Biochemist: Our target is the putative septation protein SpoVG from Bacillus mycoides, and the binder is a nanobody.

The target sequence is: MEVTDVRLRRVNTEGRMRAIASITLDHEFVVHDIRVIDGNNGLFVAMPSKRTPDGEFRDIAHPINSNTRSKIQDAVLTEYHRLGELEEVEFEEAGAS

The starting nanobody is: EVQLVESGGGVVQPGGSLRLSCAASGFTLSTGLSYWYRQAAGIERELIAAINRNGRRLYVDSVKGRFTISRDNSENTMYLQMNSLRAEDTGLYYCARHFIYPSGDSFLPELIWGQGTLVTVSS

This is the structural model for those sequences.
């Protein structure tokens, strides 16, 4: 499973949310309402969730293993940084050596 | 058991070069975003470079063209090649990486930091 597209908007809020995003999986499936959160131990990527009747929060879409979690976080945070203070260097920089 | 260890810092004259290393243990570095940060005295840590699992490389404008981030997956090590060093590059250089570990039923990532390696650019 690969993340094949990321659409991300950085936000300026008083809270800890820094961005909202959508991801496309294998060119076939979209997950909306993914968020970049500035947590106590650095940025992290939160899955979309809803409040259950008992007052808990439950992710409505989420990875079920750490490898998939890493792929999603890698893709979302790469795009987050690219739209911020960092600038990407192109893949095929032939002659840069 | 999980750790990052920086090395390669030192004292260098302006215009000089240094190569920093960040050796990872207890996890595979190439599975996600890894970062270089720096911290000058009295200032917050500044993100200066990142490399993702696919090898995409990103830099802050002040180091673009002078610094190169790279990764050697066989050595589980990340590097920062610093060329054309300036006095304002002086600081403590940290590598950082998101680590995802099972804590209860959570896969929440946490940034793991090395202890830092000092770079001093002075004449």
């Amino acid at each position: 499973m690969e993340v094949t597209d990321v659409r991300l908007r950085r936000v300026n809020t008083e809270g800890r949310m820094r961005a909202i995003a959508s991801i496309t999986l294998d060119h076939e499936f979209v997950v909306h309402d993914i968020r970049v959160i500035d947590g106590n131990n650095g940025l992290f990527v939160a899955m979309p969730s809803k409040r259950t009747p008992d007052g808990e929060f439950r992710d409505i879409a989420h990875p079920i293993n750490s490898n998939t979690r890493s792929k999603i976080q890698d893709a979302v945070l790469t795009e987050y940084h690219r739209l911020g203070e960092l600038e990407e260097v192109e893949f095929e920089e032939a002659g840069a050596s | 058991e999980v750790q990052l260890v920086e090395s390669g810092g030192g004292v260098v004259q302006p215009g000089g070069s240094l190569r920093l290393s960040c050796a990872a243990s207890g996890f595979t570095l190439s599975t996600g975003l890894s970062y270089w940060y720096r911290q000058a005295a009295g200032i917050e840590r500044e993100l200066i470079a990142a490399i993702n699992r696919n090898g995409r490389r990103l830099y802050v404008d002040s180091v673009k063209g002078r610094f190169t981030i790279s990764r050697d997956n066989s050595e589980n090590t990340m590097y920062l090649q610093m060329n054309s060093l300036r006095a304002e590059d002086t600081g403590l250089y940290y590598c950082a990486r998101h680590f995802i570990y099972p804590s209860g039923d959570s896969f929440l990532p946490e940034l793991i930091w090395g202890q830092g390696t000092l770079v001093t650019v002075s004449s």

Where do they meet?

Structural biologist: Mainly along the target's helix from Ser66 to Arg82 and the acidic loop after it. Numbering is sequential along each chain. All structures and binding outcomes here are computed, not measured.

Biochemist: We compare each candidate with the parent sequence, the best nanobody so far. Is changing leucine 33 to phenylalanine and tyrosine 59 to phenylalanine beneficial?

Structural biologist: No, it is predicted to be highly detrimental. In the parent, Leu33 in CDR1 rests against target Leu77, and Tyr59 in CDR2 against target Val89. The candidate has no reliable placement, so crowding by a ring at position 33 is only a possibility.

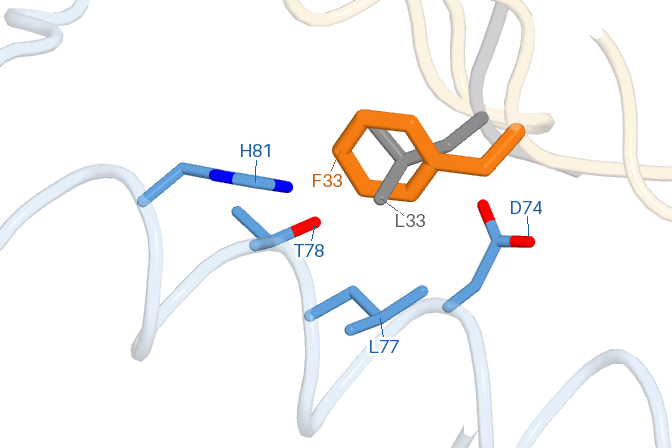
Leucine 33 to phenylalanine, with the old side chain gray, the new one orange, and target Asp74, Leu77 and His81 blue. These views use one predicted model apiece and draw its polar contacts as dashes; the text counts only contacts that most of the models share.

Biochemist: What follows from asparagine 54 to methionine with histidine 98 to tyrosine?

Structural biologist: Improvement, as predicted, and both carry forward. Tyr98 in CDR3 keeps histidine's contact with target Leu77, reaches target Gly42 and Leu43, and hydrogen-bonds to the latter's backbone. That longer reach probably matters more than Met54 in CDR2, which only grazes target Asp74.

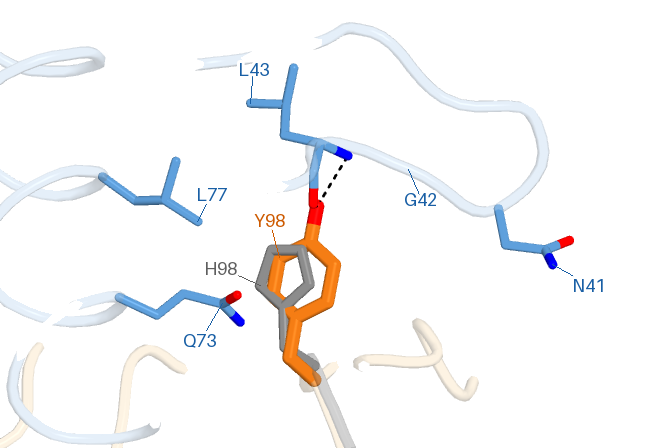
Histidine 98 to tyrosine, beside target Gly42, Leu43 and Leu77.

Biochemist: Does leucine 58 to asparagine with phenylalanine 107 to threonine make a poorer binder?

Structural biologist: Yes, far poorer in the prediction, with no dependable pose. The parent's Leu58 lies against target Arg82 and Leu86 through Glu88, while its Phe107 covers target Ile64 through Ser66 and Arg69. Polar replacements plausibly weaken both patches.

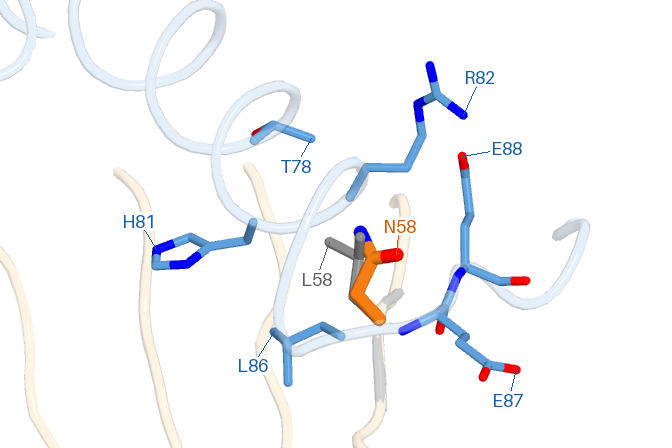
Leucine 58 to asparagine, overlaid on the parent pose near target Arg82 and Leu86.

Biochemist: True or false: tyrosine 59 to arginine with phenylalanine 107 to isoleucine leaves binding about equal.

Structural biologist: False; predicted binding is worse. Arg59 keeps the backbone hydrogen bond to target Glu87 and adds a salt bridge, but leaves target Val89. Ile107 holds none of phenylalanine's contacts steadily. The new charge pair apparently cannot repay the lost packing.

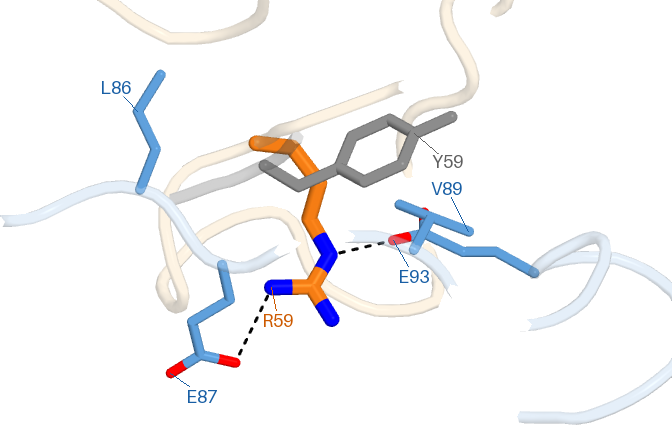
Tyrosine 59 to arginine, beside target Glu87 and Val89.

Biochemist: Do threonine 31 to glutamine and asparagine 52 to tyrosine strengthen binding?

Structural biologist: No, modelled binding gets much weaker, and the pose is uncertain. The parent's Thr31 only brushes target Ser70, but its Asn52 fits against target Asp74 and hydrogen-bonds to Thr78 on that helix. Tyrosine may be too large there.

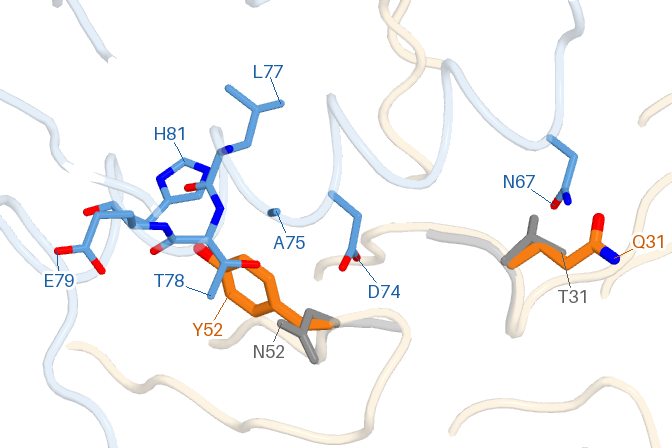
Asparagine 52 to tyrosine and threonine 31 to glutamine, overlaid on the parent pose near target Asp74 and Thr78.

Biochemist: Which way does binding move with arginine 53 to proline, arginine 57 to tyrosine, tyrosine 98 to phenylalanine and isoleucine 100 to tyrosine?

Structural biologist: Sharply downward in the prediction, without a trustworthy pose. Proline could disrupt Arg53's backbone hydrogen bond to target Asp74, and phenylalanine lacks the hydroxyl that reaches target Leu43. The parent's Arg57 pairs with target Val89, and its Ile100 meets target Ser66 and Arg69, so blame cannot be assigned.

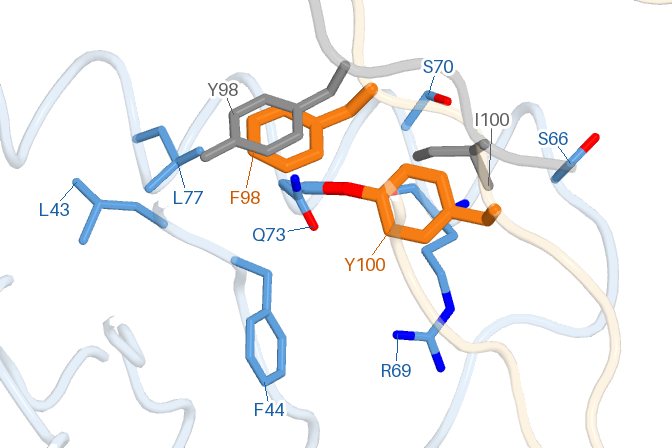
Tyrosine 98 to phenylalanine and isoleucine 100 to tyrosine, near target Leu43, Arg69 and Leu77.

Biochemist: Can leucine 33 to asparagine with proline 109 to glutamine be considered beneficial?

Structural biologist: No, it is computed to be very detrimental, and no clear arrangement emerges. Leu33's contact with target Leu77 and Pro109's with target Phe44 are both hydrophobic, and polar amides probably suit them poorly.

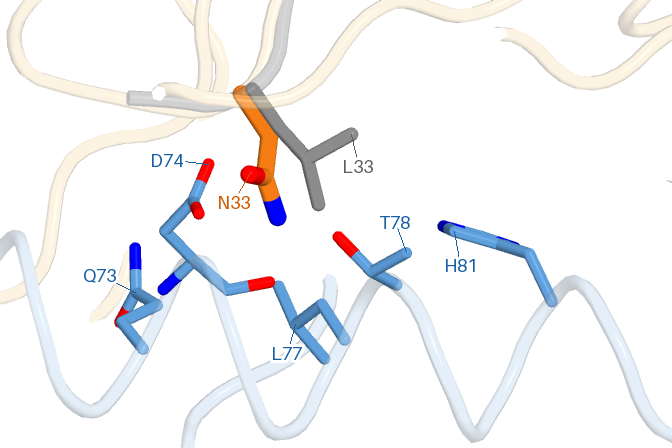
Leucine 33 to asparagine, overlaid on the parent pose near target Asp74 and Leu77.

Biochemist: Give me a verdict on methionine 54 to asparagine, tyrosine 59 to phenylalanine, proline 109 to alanine and glutamate 110 to isoleucine.

Structural biologist: Improvement, by prediction, and all four enter the parent sequence. Ile110 in CDR3 meets target Asn41, whereas glutamate had no stable partner. Phe59 preserves tyrosine's contacts, suggesting the hydroxyl is dispensable. Ala109 gives up target Phe44, and the restored Asn54 makes no lasting contact. Ile110 may drive the gain, but no candidate isolates it.

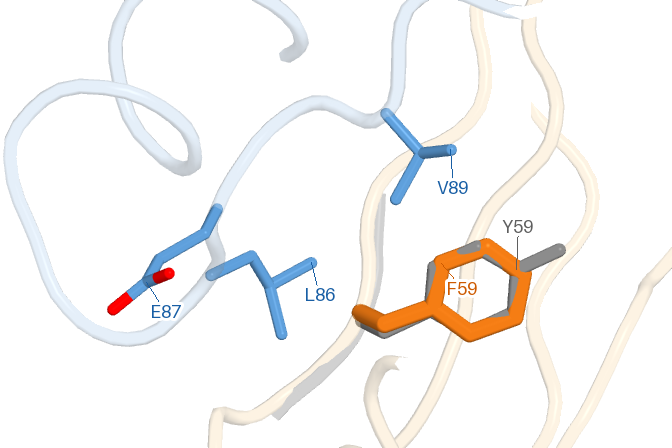
Tyrosine 59 to phenylalanine, beside target Glu87 and Val89.

Biochemist: Is the candidate with threonine 31 to asparagine and arginine 56 to serine a poorer binder?

Structural biologist: Yes, it is expected to be poorer. In CDR2, Ser56 offers target Glu88 a hydrogen bond in place of arginine's packing and salt bridge. In CDR1, position 31 loses a backbone hydrogen bond to target Ser70. Either loss could matter.

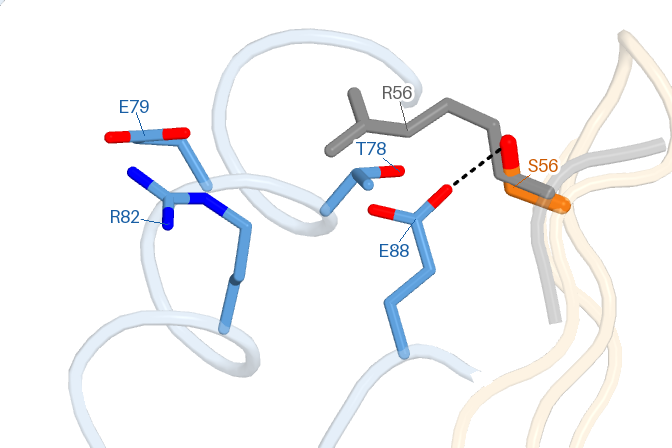
Arginine 56 to serine, beside target Arg82 and Glu88.

Biochemist: True or false: binding is about equal after glycine 32 to leucine, arginine 53 to alanine, leucine 108 to threonine and alanine 109 to glutamate.

Structural biologist: False; computed binding is far worse, with no settled pose. Alanine cannot reproduce Arg53's reach to target Asn67 and Lys71, and threonine may cover target Phe44 less well than Leu108. Added bulk at binder position 32 and charge at 109 could also interfere.

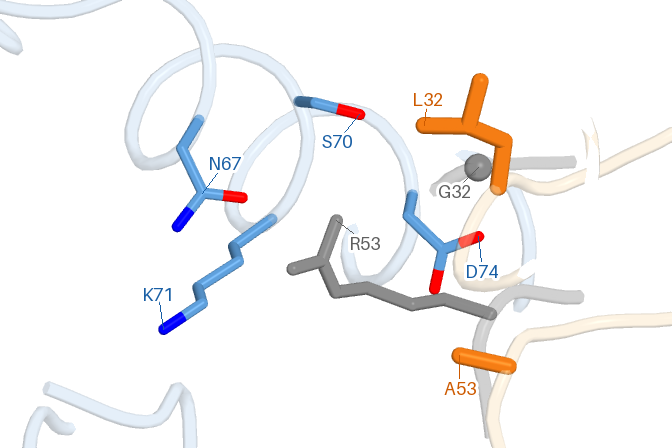
Arginine 53 to alanine and glycine 32 to leucine, overlaid on the parent pose near target Asn67, Lys71 and Asp74.

Biochemist: Does arginine 56 to serine with phenylalanine 107 to aspartate strengthen binding?

Structural biologist: No, predicted binding weakens greatly, and the placement is unreliable. Serine again cannot form the salt bridge to target Glu88, while aspartate replaces a broad packing surface with a charge that is probably costly to bury, even near target Arg69.

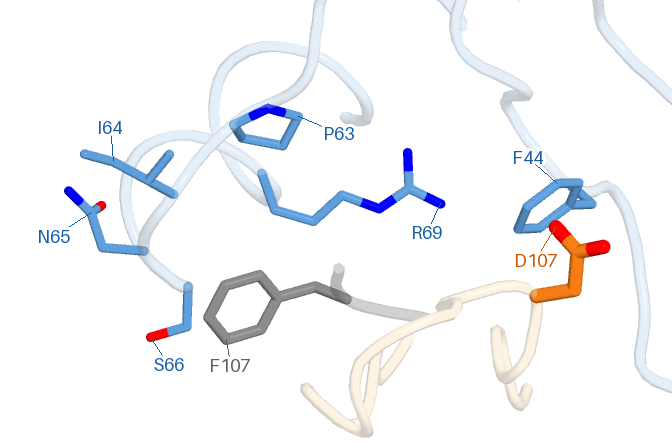
Phenylalanine 107 to aspartate, overlaid on the parent pose near target Ile64 and Arg69.

Biochemist: Where do leucine 58 to threonine and phenylalanine 59 to tryptophan push binding?

Structural biologist: Steeply downward, as modelled, leaving no convincing pose. These CDR2 neighbours normally touch target Leu86 and Val89, respectively. Threonine may underfill the first space, or tryptophan overfill the second.

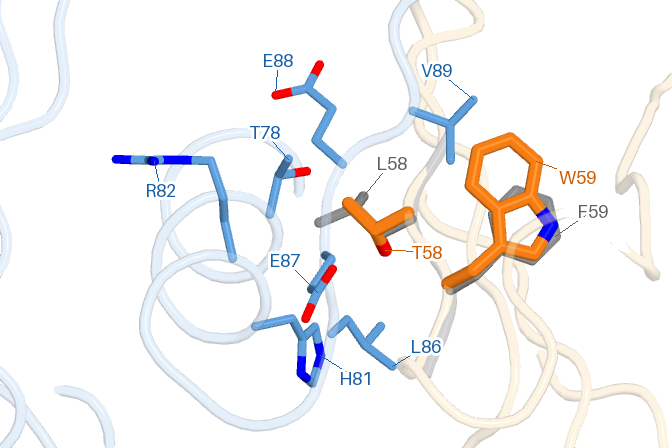
Leucine 58 to threonine and phenylalanine 59 to tryptophan, overlaid on the parent pose near target Leu86 and Val89.

Biochemist: Is asparagine 52 to histidine with arginine 53 to leucine beneficial?

Structural biologist: No, the prediction is strongly unfavorable, and the pose unresolved. The parent's Asn52 and Arg53 hydrogen-bond to target Thr78, Asn67 and Asp74. A bulkier ring and a nonpolar side chain probably fit this polar surface badly.

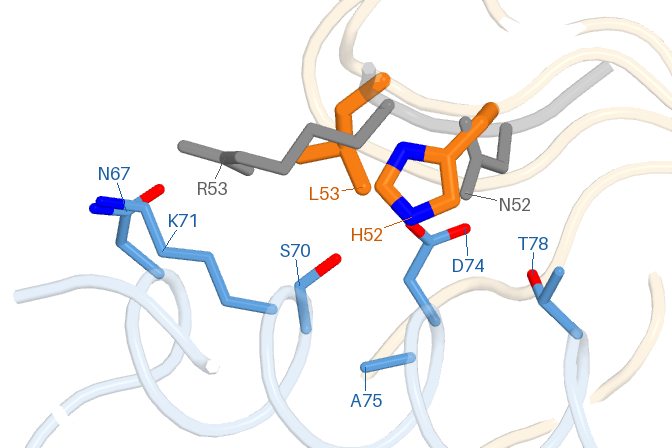
Asparagine 52 to histidine and arginine 53 to leucine, near target Asn67, Asp74 and Thr78.

Biochemist: How would you sum up asparagine 52 to tyrosine with tyrosine 98 to phenylalanine?

Structural biologist: A large predicted decline, with no credible placement. Position 52 again gains bulk beside the target helix, and position 98 loses its hydroxyl for bonding to target Leu43. Their separate costs remain unknown.

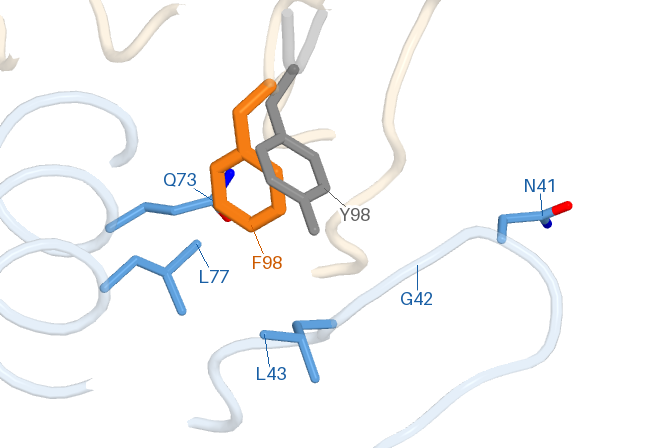
Tyrosine 98 to phenylalanine, overlaid on the parent pose near target Leu43 and Leu77.

Biochemist: Do proline 102 to lysine and serine 106 to arginine give a poorer binder?

Structural biologist: No, a better one in the prediction, and both CDR3 substitutions are kept. Ser106 scarcely reaches target Asp59, whereas the longer, positive arginine forms a salt bridge with it. That is the likelier explanation, since neither residue at position 102 steadily touches the target.

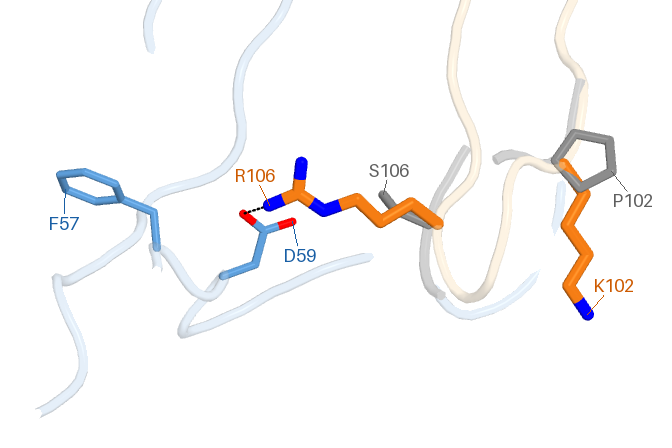
Serine 106 to arginine and proline 102 to lysine, with target Phe57 and Asp59.

Biochemist: True or false: phenylalanine 59 to aspartate with arginine 106 to histidine binds about equally well.

Structural biologist: False; it is predicted to bind worse. His106 trades the salt bridge to target Asp59 for a hydrogen bond, and touches target His62. The binder's new Asp59 retains phenylalanine's contacts but brings negative charge near target Glu87. Both substitutions plausibly worsen the charge match.

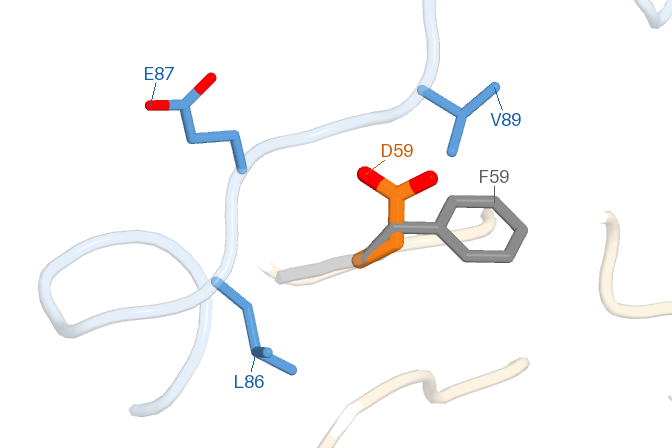
Phenylalanine 59 to aspartate, beside target Glu87 and Val89.

Biochemist: Does arginine 56 to threonine with leucine 58 to isoleucine strengthen binding?

Structural biologist: No, modelled binding is much weaker. Thr56 loses target Glu88, and Ile58 contacts target Thr78 and His81 instead of the acidic loop. Binder residues 57 and 59 also lose their backbone hydrogen bonds to that loop, suggesting that the neighbouring side chains support this pairing.

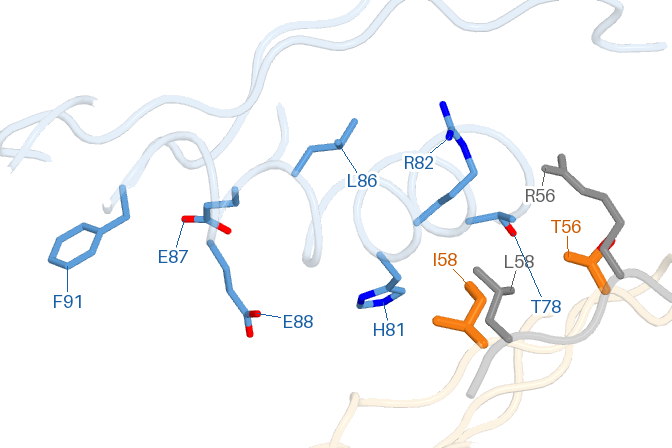
Leucine 58 to isoleucine and arginine 56 to threonine, near target Thr78, His81 and Glu88.

Biochemist: Which design is best overall?

Structural biologist: The one combining Phe59, Tyr98, Lys102, Arg106, Ala109 and Ile110. It is predicted to bind far better than the start, with a confidently modelled interface.

Its sequence is: EVQLVESGGGVVQPGGSLRLSCAASGFTLSTGLSYWYRQAAGIERELIAAINRNGRRLFVDSVKGRFTISRDNSENTMYLQMNSLRAEDTGLYYCARYFIYKSGDRFLAILIWGQGTLVTVSS

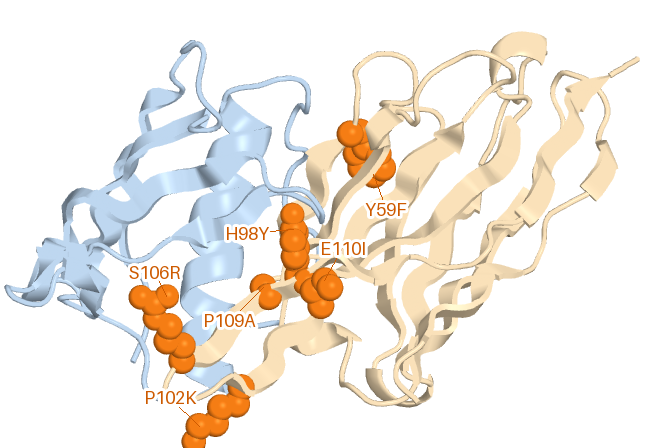
The final complex, with the target pale blue, the binder pale orange and side chains that differ from the start as orange spheres.

Biochemist: What does this target want from a binder?

Structural biologist: Substitutions come in groups here, so individual preferences are inferences. Against the target helix, the predictions favor leucine at binder position 33, a compact amide at 52 and arginine at 53. Along the acidic loop, they favor the binder's Arg56, Leu58 and phenylalanine or tyrosine at 59, with backbone pairing intact.

In CDR3, they favor Tyr98 for the target's Leu43 backbone, Arg106 for its Asp59, and Phe107, Leu108 and Ile110 for packing. They disfavor extra bulk at 52, small polar replacements for the hydrophobic contacts, charge at 59, and shortening the arginines that reach the target's acidic side chains.